# Mutational analysis of a minibinder against a pentatricopeptide repeat protein

The target is a pentatricopeptide repeat-containing protein from *Thalictrum thalictroides*.

Target sequence: MDGLCKNDRFAEAIELYNLLEKNGLEANIVIYNIILDGMCKTRKLFEAKELFYNLSTKDLQPDTRTYNIMIKGHCKEGMLGDAQELFHEMEDKNVAPDDFTFNILVLGFLLQGNDTDKAMHILRTMIERGFSPFAETLSELFNLHSTGGPNYEHIKTFLNLFPEG

Starting minibinder sequence: MSRRERRRRARRAVRALRREQAEETEPLLRRLRRPFNSENPEQRAAAYAYLKRQMDKINARFQRRLAEVQ

The predicted pose of the binder on its target:
């Protein structure tokens, strides 16, 4: 059921986009976010990038969700340098990162980049800004579901980032 | 209720679920700092087993409630 609802949302957004375009009207950022998300989930990152960077020509400003979609899409494709550039771009344009933004980046560097040092740096920044990592992010960091056993070094390193209370 | 209103309500609900998840997770981590710094491997292994059980519960609860709001 839930998977069909997600596919319906993407298809509906495409149909609405085509109807608006045919009538000389512009879709809003909410419609574009749904389209971008669908493109990223179906491995059409290049097309998503093209649409994303054309938003400014339409007088549309990406919001936090727009950037989170694009950052996650780049992480899934292993394009972590580009994901970091998008994060800096969102800050440069005064679009505030949120807890989803940081969790997406941490998971990207852990899973796609195999770069624990970068992931820990992002976690430190996240905590300093008052955000909390998601339980699933910590599960991956701590290796809780892997047959490889516990990652005590990652657990200790993260716990040392956490303030004494 | 329109589809737009349902999406907005769902987003607010997801944010609330994330806040609850953090409120459950943070005390767990604070409690486990000392056992994980122990020189005793058995204490570290016990702490890990407890952490895994609790994180599995927190995650499962979140996923179940996430499905309800989506």

All structures, and all effects of mutations on binding, are computed rather than measured.

## The two binder helices and the target's C-terminal region

Round 1 combines Q21W and Y48A. Binder Q21 hydrogen-bonds to the target backbone at A135, while Y48 does so at N143 and lies against L144, P150, Y152 and I155. In this variant, the predicted interaction is weakened. No reliable binding geometry emerges, so either the lost aromatic ring or the added bulk could be responsible.

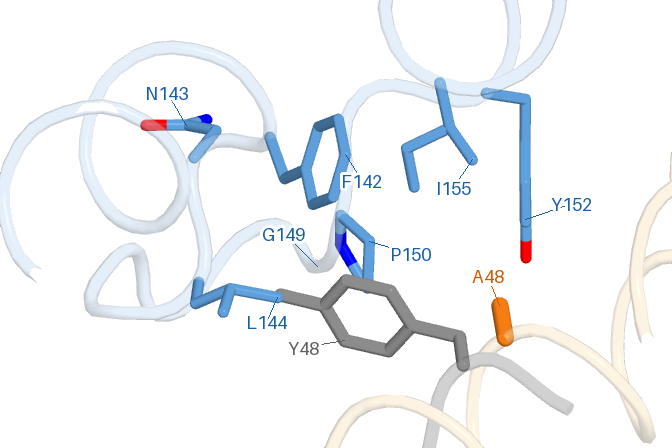
Y48A near target N143, L144, P150 and Y152, with the old side chain gray, the new one orange and target residues blue. These views use one predicted model apiece and draw its polar contacts as dashes; the text counts only contacts that most of the models share.

Round 2 introduces L29V, R44W and N59K. Binder L29 contacts target F142 and L159, R44 meets target Y152, and N59 meets target A135. With these mutations, the complex is expected to be far less stable. The binder cannot be placed with confidence; a shorter hydrophobic reach at position 29 is one possible cause.

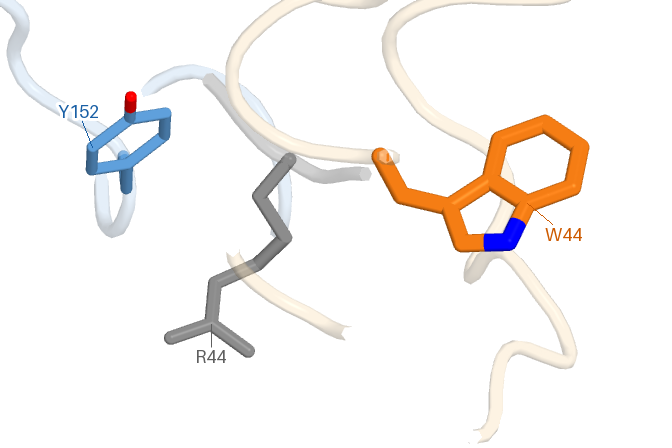
R44W beside target Y152, overlaid on the parent pose.

Round 3 tests R33E, R44N and Q63M. Binder R33 forms a salt bridge with target E164 and hydrogen-bonds to the F162 backbone, R44 touches target Y152, and Q63 has no steady partner. The variant is predicted to perform far worse than the parent sequence. Its contacts are unresolved, but reversing the charge at position 33 could repel target E164.

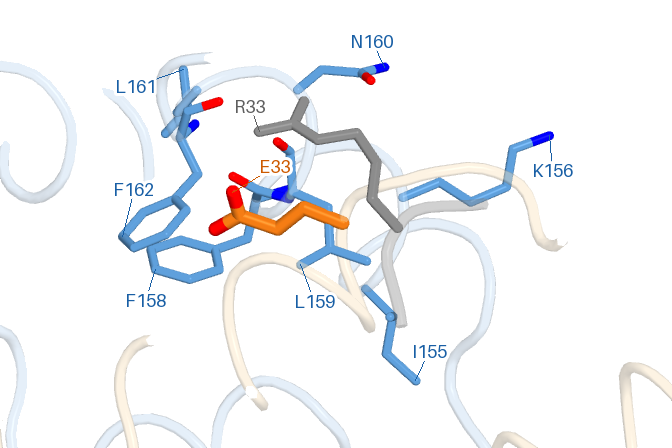
R33E near target L159, N160 and F162, overlaid on the parent pose.

Round 4 makes E26D, R33Y and Y48Q, changing binder residues that contact target F162, E164 and the patch around L144, respectively. The model expects binding to fall sharply. It finds no dependable arrangement, perhaps because a salt bridge and an aromatic contact are removed together.

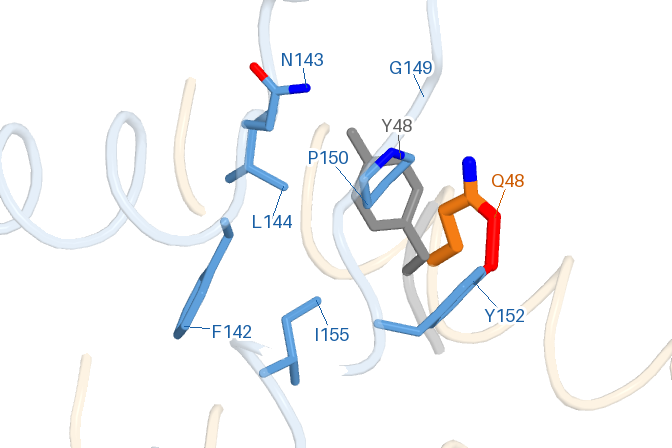
Y48Q among target N143, L144, P150 and Y152.

Round 5 combines R7Y, R30I and M55K. Binder R7 sits near the like-charged target R9, R30 engages target F162 and the P163 backbone, and M55 rests against target A135, L138 and L144. When these mutations are modeled, the complex is strongly destabilized. The new contacts are uncertain, although burying lysine in a nonpolar patch would plausibly be costly.

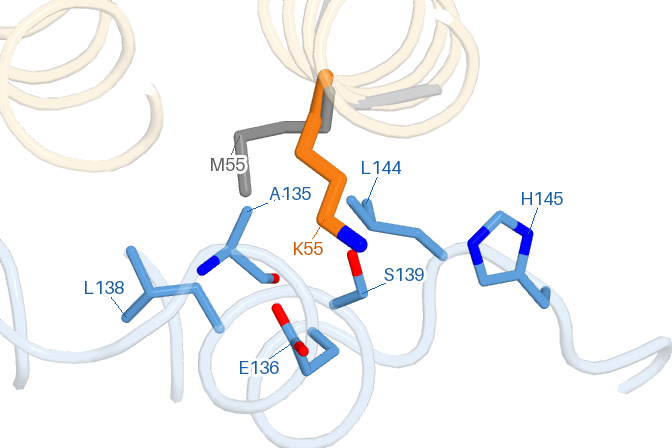
M55K near target A135, L138 and L144, overlaid on the parent pose.

Round 6 pairs V14A with A45R, at binder residues that only graze target F100 and Y152, respectively. In this variant, the computed interaction is greatly weakened. No clear binding mode remains, and such light original contacts do not explain so large a loss.

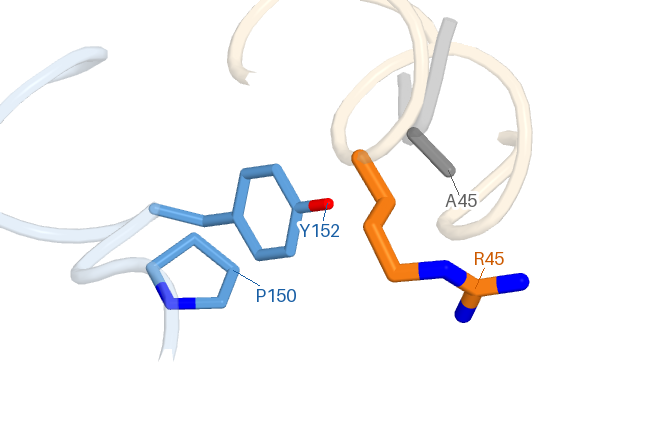
A45R beside target P150 and Y152, overlaid on the parent pose.

Round 7 introduces R18W and N59R. Binder R18 lies against target F134 and forms a salt bridge with E136, while N59 touches target A135. If the binder acquires both, the complex is predicted to be less stable. Its geometry is unsettled, but either larger side chain might crowd this stretch of the target.

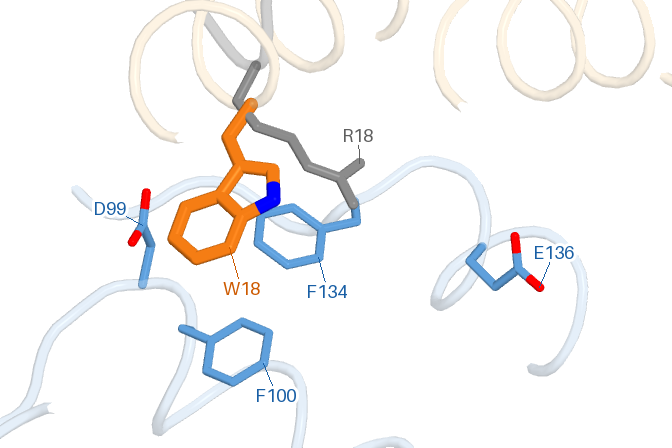
R18W near target F100, F134 and E136.

Round 8 tests R30E and R33Q, replacing binder arginines that engage the target loop from F162 to E164. In the prediction, the variant performs far worse than the parent sequence. It has no trustworthy placement; one inference is that the target's acidic C-terminal end prefers positive charge opposite it.

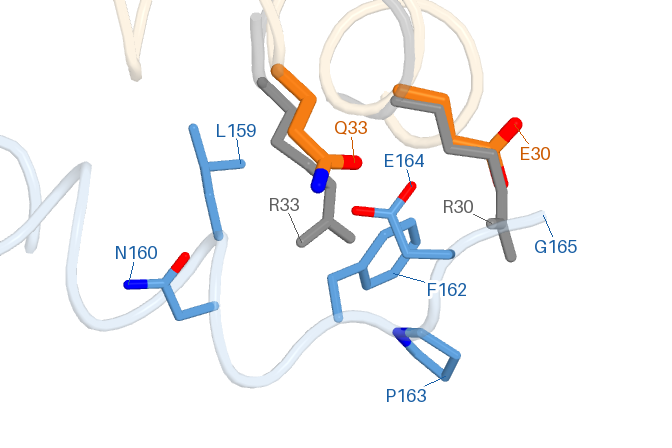
R30E and R33Q near target F162, P163 and E164, overlaid on the parent pose.

Round 9 makes F36W, Y48H and L51V. Binder F36 sits against target Y152, I155 and L159, Y48 shares part of that surface, and L51 touches target F142. For this combination, the model expects binding to fall. The interface cannot be defined reliably. Since each substitution stays aromatic or aliphatic like the original, precise shape may matter here.

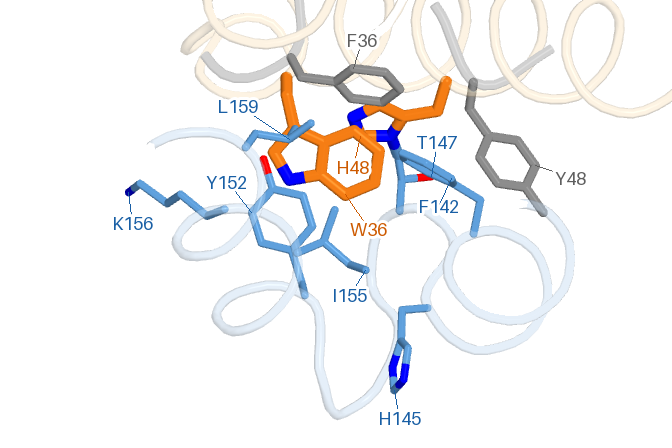
F36W and Y48H among target F142, Y152, I155 and L159.

## The binder's N-terminal turns and the contacts of helix 2

Round 10, still on the starting sequence, pairs R7W with N40D. Binder R7 lies close to target R9, whereas the loop residue N40 has no steady partner. When the pair is modeled, the complex is stabilized, and the variant becomes the parent sequence.

W7 lies against target R9, A13 and I34, while D40 makes no lasting contact. Elsewhere, binder R3 gains a salt bridge with target E15 and R15 reaches target F100, although Y48 loses contact with target Y152. Exchanging charge repulsion for a broad packing surface is a likely explanation, but the effect of N40D is not separated from it.

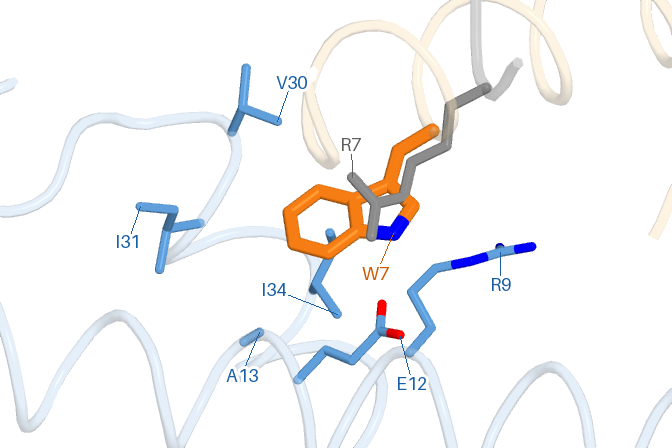
R7W near target R9, A13 and I34.

Round 11 introduces R3G, V14E and L51Q. Binder R3 contacts target E12 and pairs with E15, V14 brushes target F100, and L51 meets target F142. In this variant, the predicted interaction is much weakened. No convincing complex forms in the model. Glycine may loosen helix 1, and polar side chains probably suit the target phenylalanines poorly.

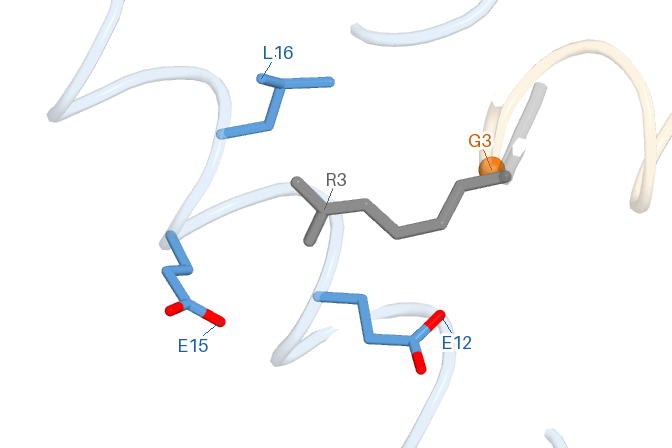
R3G near target E12, E15 and L16, overlaid on the parent pose.

Round 12 tests R11Y and N37Q. Binder R11 rests against target R65 despite their shared charge, and N37 lightly touches target K156. With both mutations, the complex is expected to be more stable, and both are carried forward.

Y11 keeps the contact with target R65, while Q37 only skims target N160. Tyrosine plausibly removes repulsion while offering an aromatic face to the arginine, though neither mutation is tested alone.

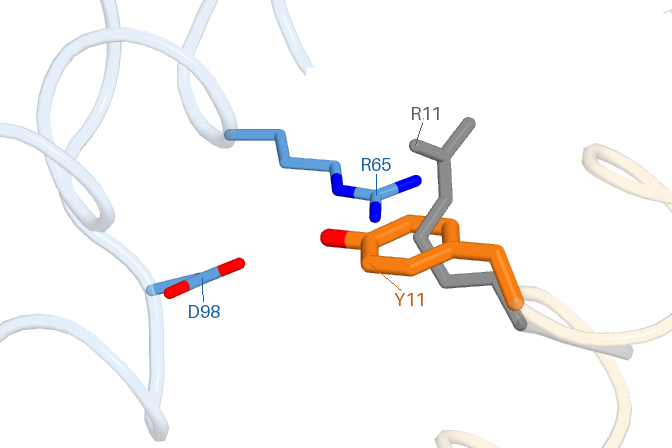
R11Y beside target R65 and D98.

Round 13 combines R3I, Y48F and D56N. Binder R3 now contacts target E12 and hydrogen-bonds to its backbone. Y48 bonds to the target backbone at N143 and L144 and touches P150 and Y152, while D56 grazes target H145. The variant is predicted to perform far worse than the parent sequence.

The binder shifts, leaving I3 and N56 without steady partners and F48 against target F142 and H145. Binder F36 loses target Y152 and I155, and R33 loses its hydrogen bond to the target L159 backbone. The tyrosine hydroxyl may help hold the binder in register, although the other mutations could contribute.

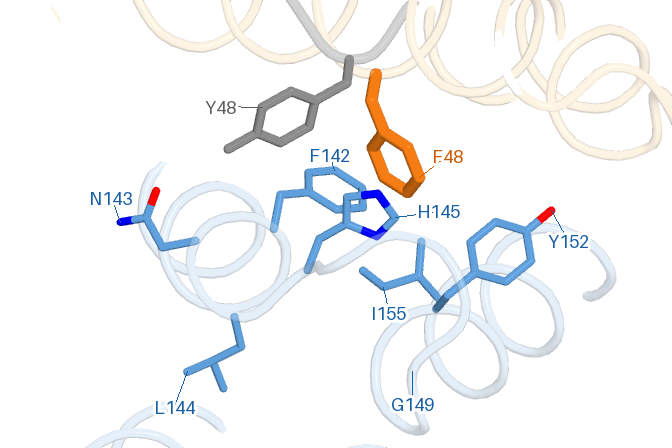
Y48F near target F142, N143, L144 and H145.

Round 14 makes R3I, W7D and L32Y. Binder R3 engages target E12, W7 covers target R9, E12, A13 and I34, and L32 brushes target L159. The model expects binding to rise, and all three mutations enter the parent sequence.

I3 now nestles against target R9, E12, A13, I31 and I34. D7 forms salt bridges with target R9 and R65 while still touching I34, and Y32 remains marginal. Binder V14, T25 and R33 gain packing with target F100, L138 and L159, respectively, although R33 and Y48 lose hydrogen bonds to the target backbone. Positions 3 and 7 appear coupled: isoleucine takes over much of the surface that tryptophan vacates, which may explain why it finds no partner in round 13.

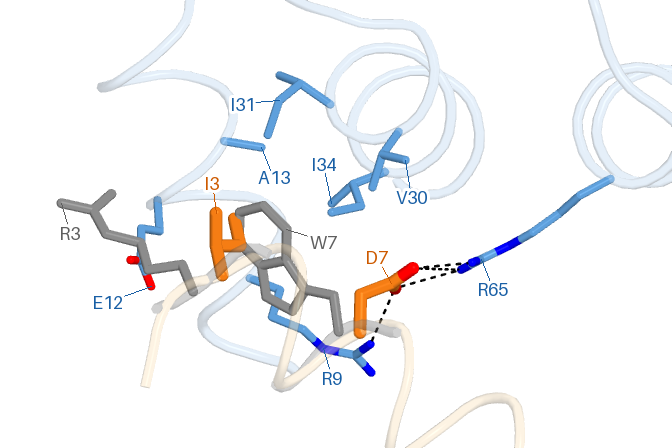
W7D and R3I among target R9, E12, A13, I34 and R65.

## Helix 1 from target R9 to the hydrophobic C-terminal surface

Round 15 pairs D7I with Y32V. Binder D7 bridges target R9 and R65 and touches I34, while Y32 grazes target L159. When these mutations are modeled, the complex is strongly destabilized. The binder's placement becomes uncertain. Isoleucine offers the target arginines neither the charge of aspartate nor the aromatic face of tryptophan, and valine at position 32 could also weaken the helix.

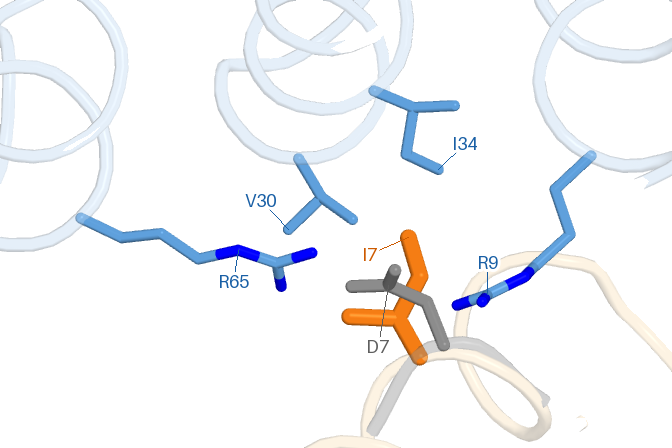
D7I near target R9, I34 and R65, overlaid on the parent pose.

Round 16 introduces Q21E, T25I and D56N. Binder Q21 contacts target F134 and A135 and hydrogen-bonds to the latter's backbone, T25 touches target L138, and D56 hydrogen-bonds to target S139. In this variant, the predicted interaction is strengthened, and the three mutations are retained.

E21 and N56 preserve their predecessors' contacts, and I25 lies against target A135. Binder R18 loses its salt bridge with target E136, and L29 loses target F142. Isoleucine may suit this nonpolar surface better than threonine, but the contacts do not clearly account for the gain.

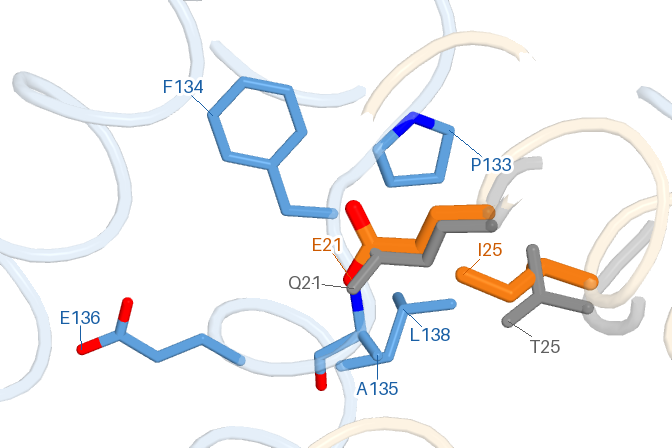
Q21E and T25I near target F134, A135 and L138.

Round 17 tests R4F and E21L. Binder R4 lies against target N28 and V30, while E21 contacts target F134 and bonds to the A135 backbone. If the binder acquires both, the complex is expected to be far less stable, so the parent sequence stands. No reliable structure shows why, but leucine, like the tryptophan of round 1, may be unable to replace the hydrogen bond modeled for glutamine and glutamate.

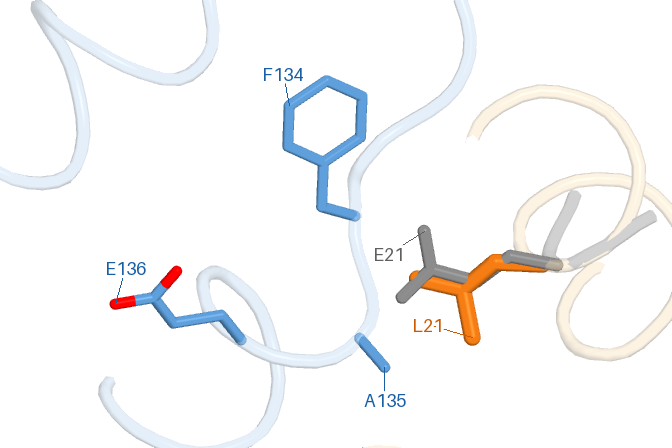
E21L near target F134, A135 and E136, overlaid on the parent pose.

## The interface as a whole

The best design comes from round 16 and carries R3I, R7D, R11Y, Q21E, T25I, L32Y, N37Q, N40D and D56N. It is predicted to bind far better than the starting design, through a confidently modeled interface.

Final minibinder sequence: MSIRERDRRAYRAVRALRREEAEEIEPLLRRYRRPFQSEDPEQRAAAYAYLKRQMNKINARFQRRLAEVQ

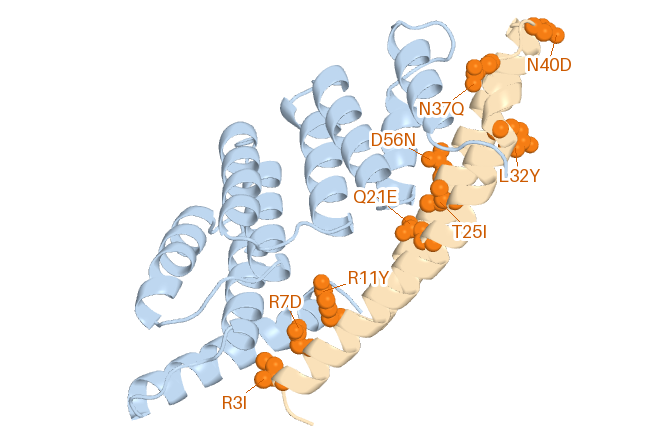
The final complex, with the target pale blue, the binder pale orange and side chains that differ from the start as orange spheres.

Near the binder's N-terminus, the predictions favor aspartate at position 7 between target R9 and R65, together with isoleucine at position 3 against target A13 and I34, and tyrosine at position 11 beside target R65. Further along helix 1, binder V14, R15 and R18 cover target F100. The favored combination beside target A135 is a hydrogen-bonding residue at position 21 and a hydrophobic one at position 25.

Against the target's C-terminal region, the predictions favor keeping binder L29, F36, L51 and M55 on the hydrophobic surface that includes target L138, F142, Y152 and L159. They also favor tyrosine at position 48, which both packs and hydrogen-bonds, and arginines at positions 30, 33 and 34 along target N160 to E164.

The changes to avoid appear to be positive charge at binder positions 7 and 11, negative charge at 30 and 33, polar or reshaped side chains in the hydrophobic contacts, and replacement of Y48. Because every round changes several residues, these preferences remain inferences from combinations.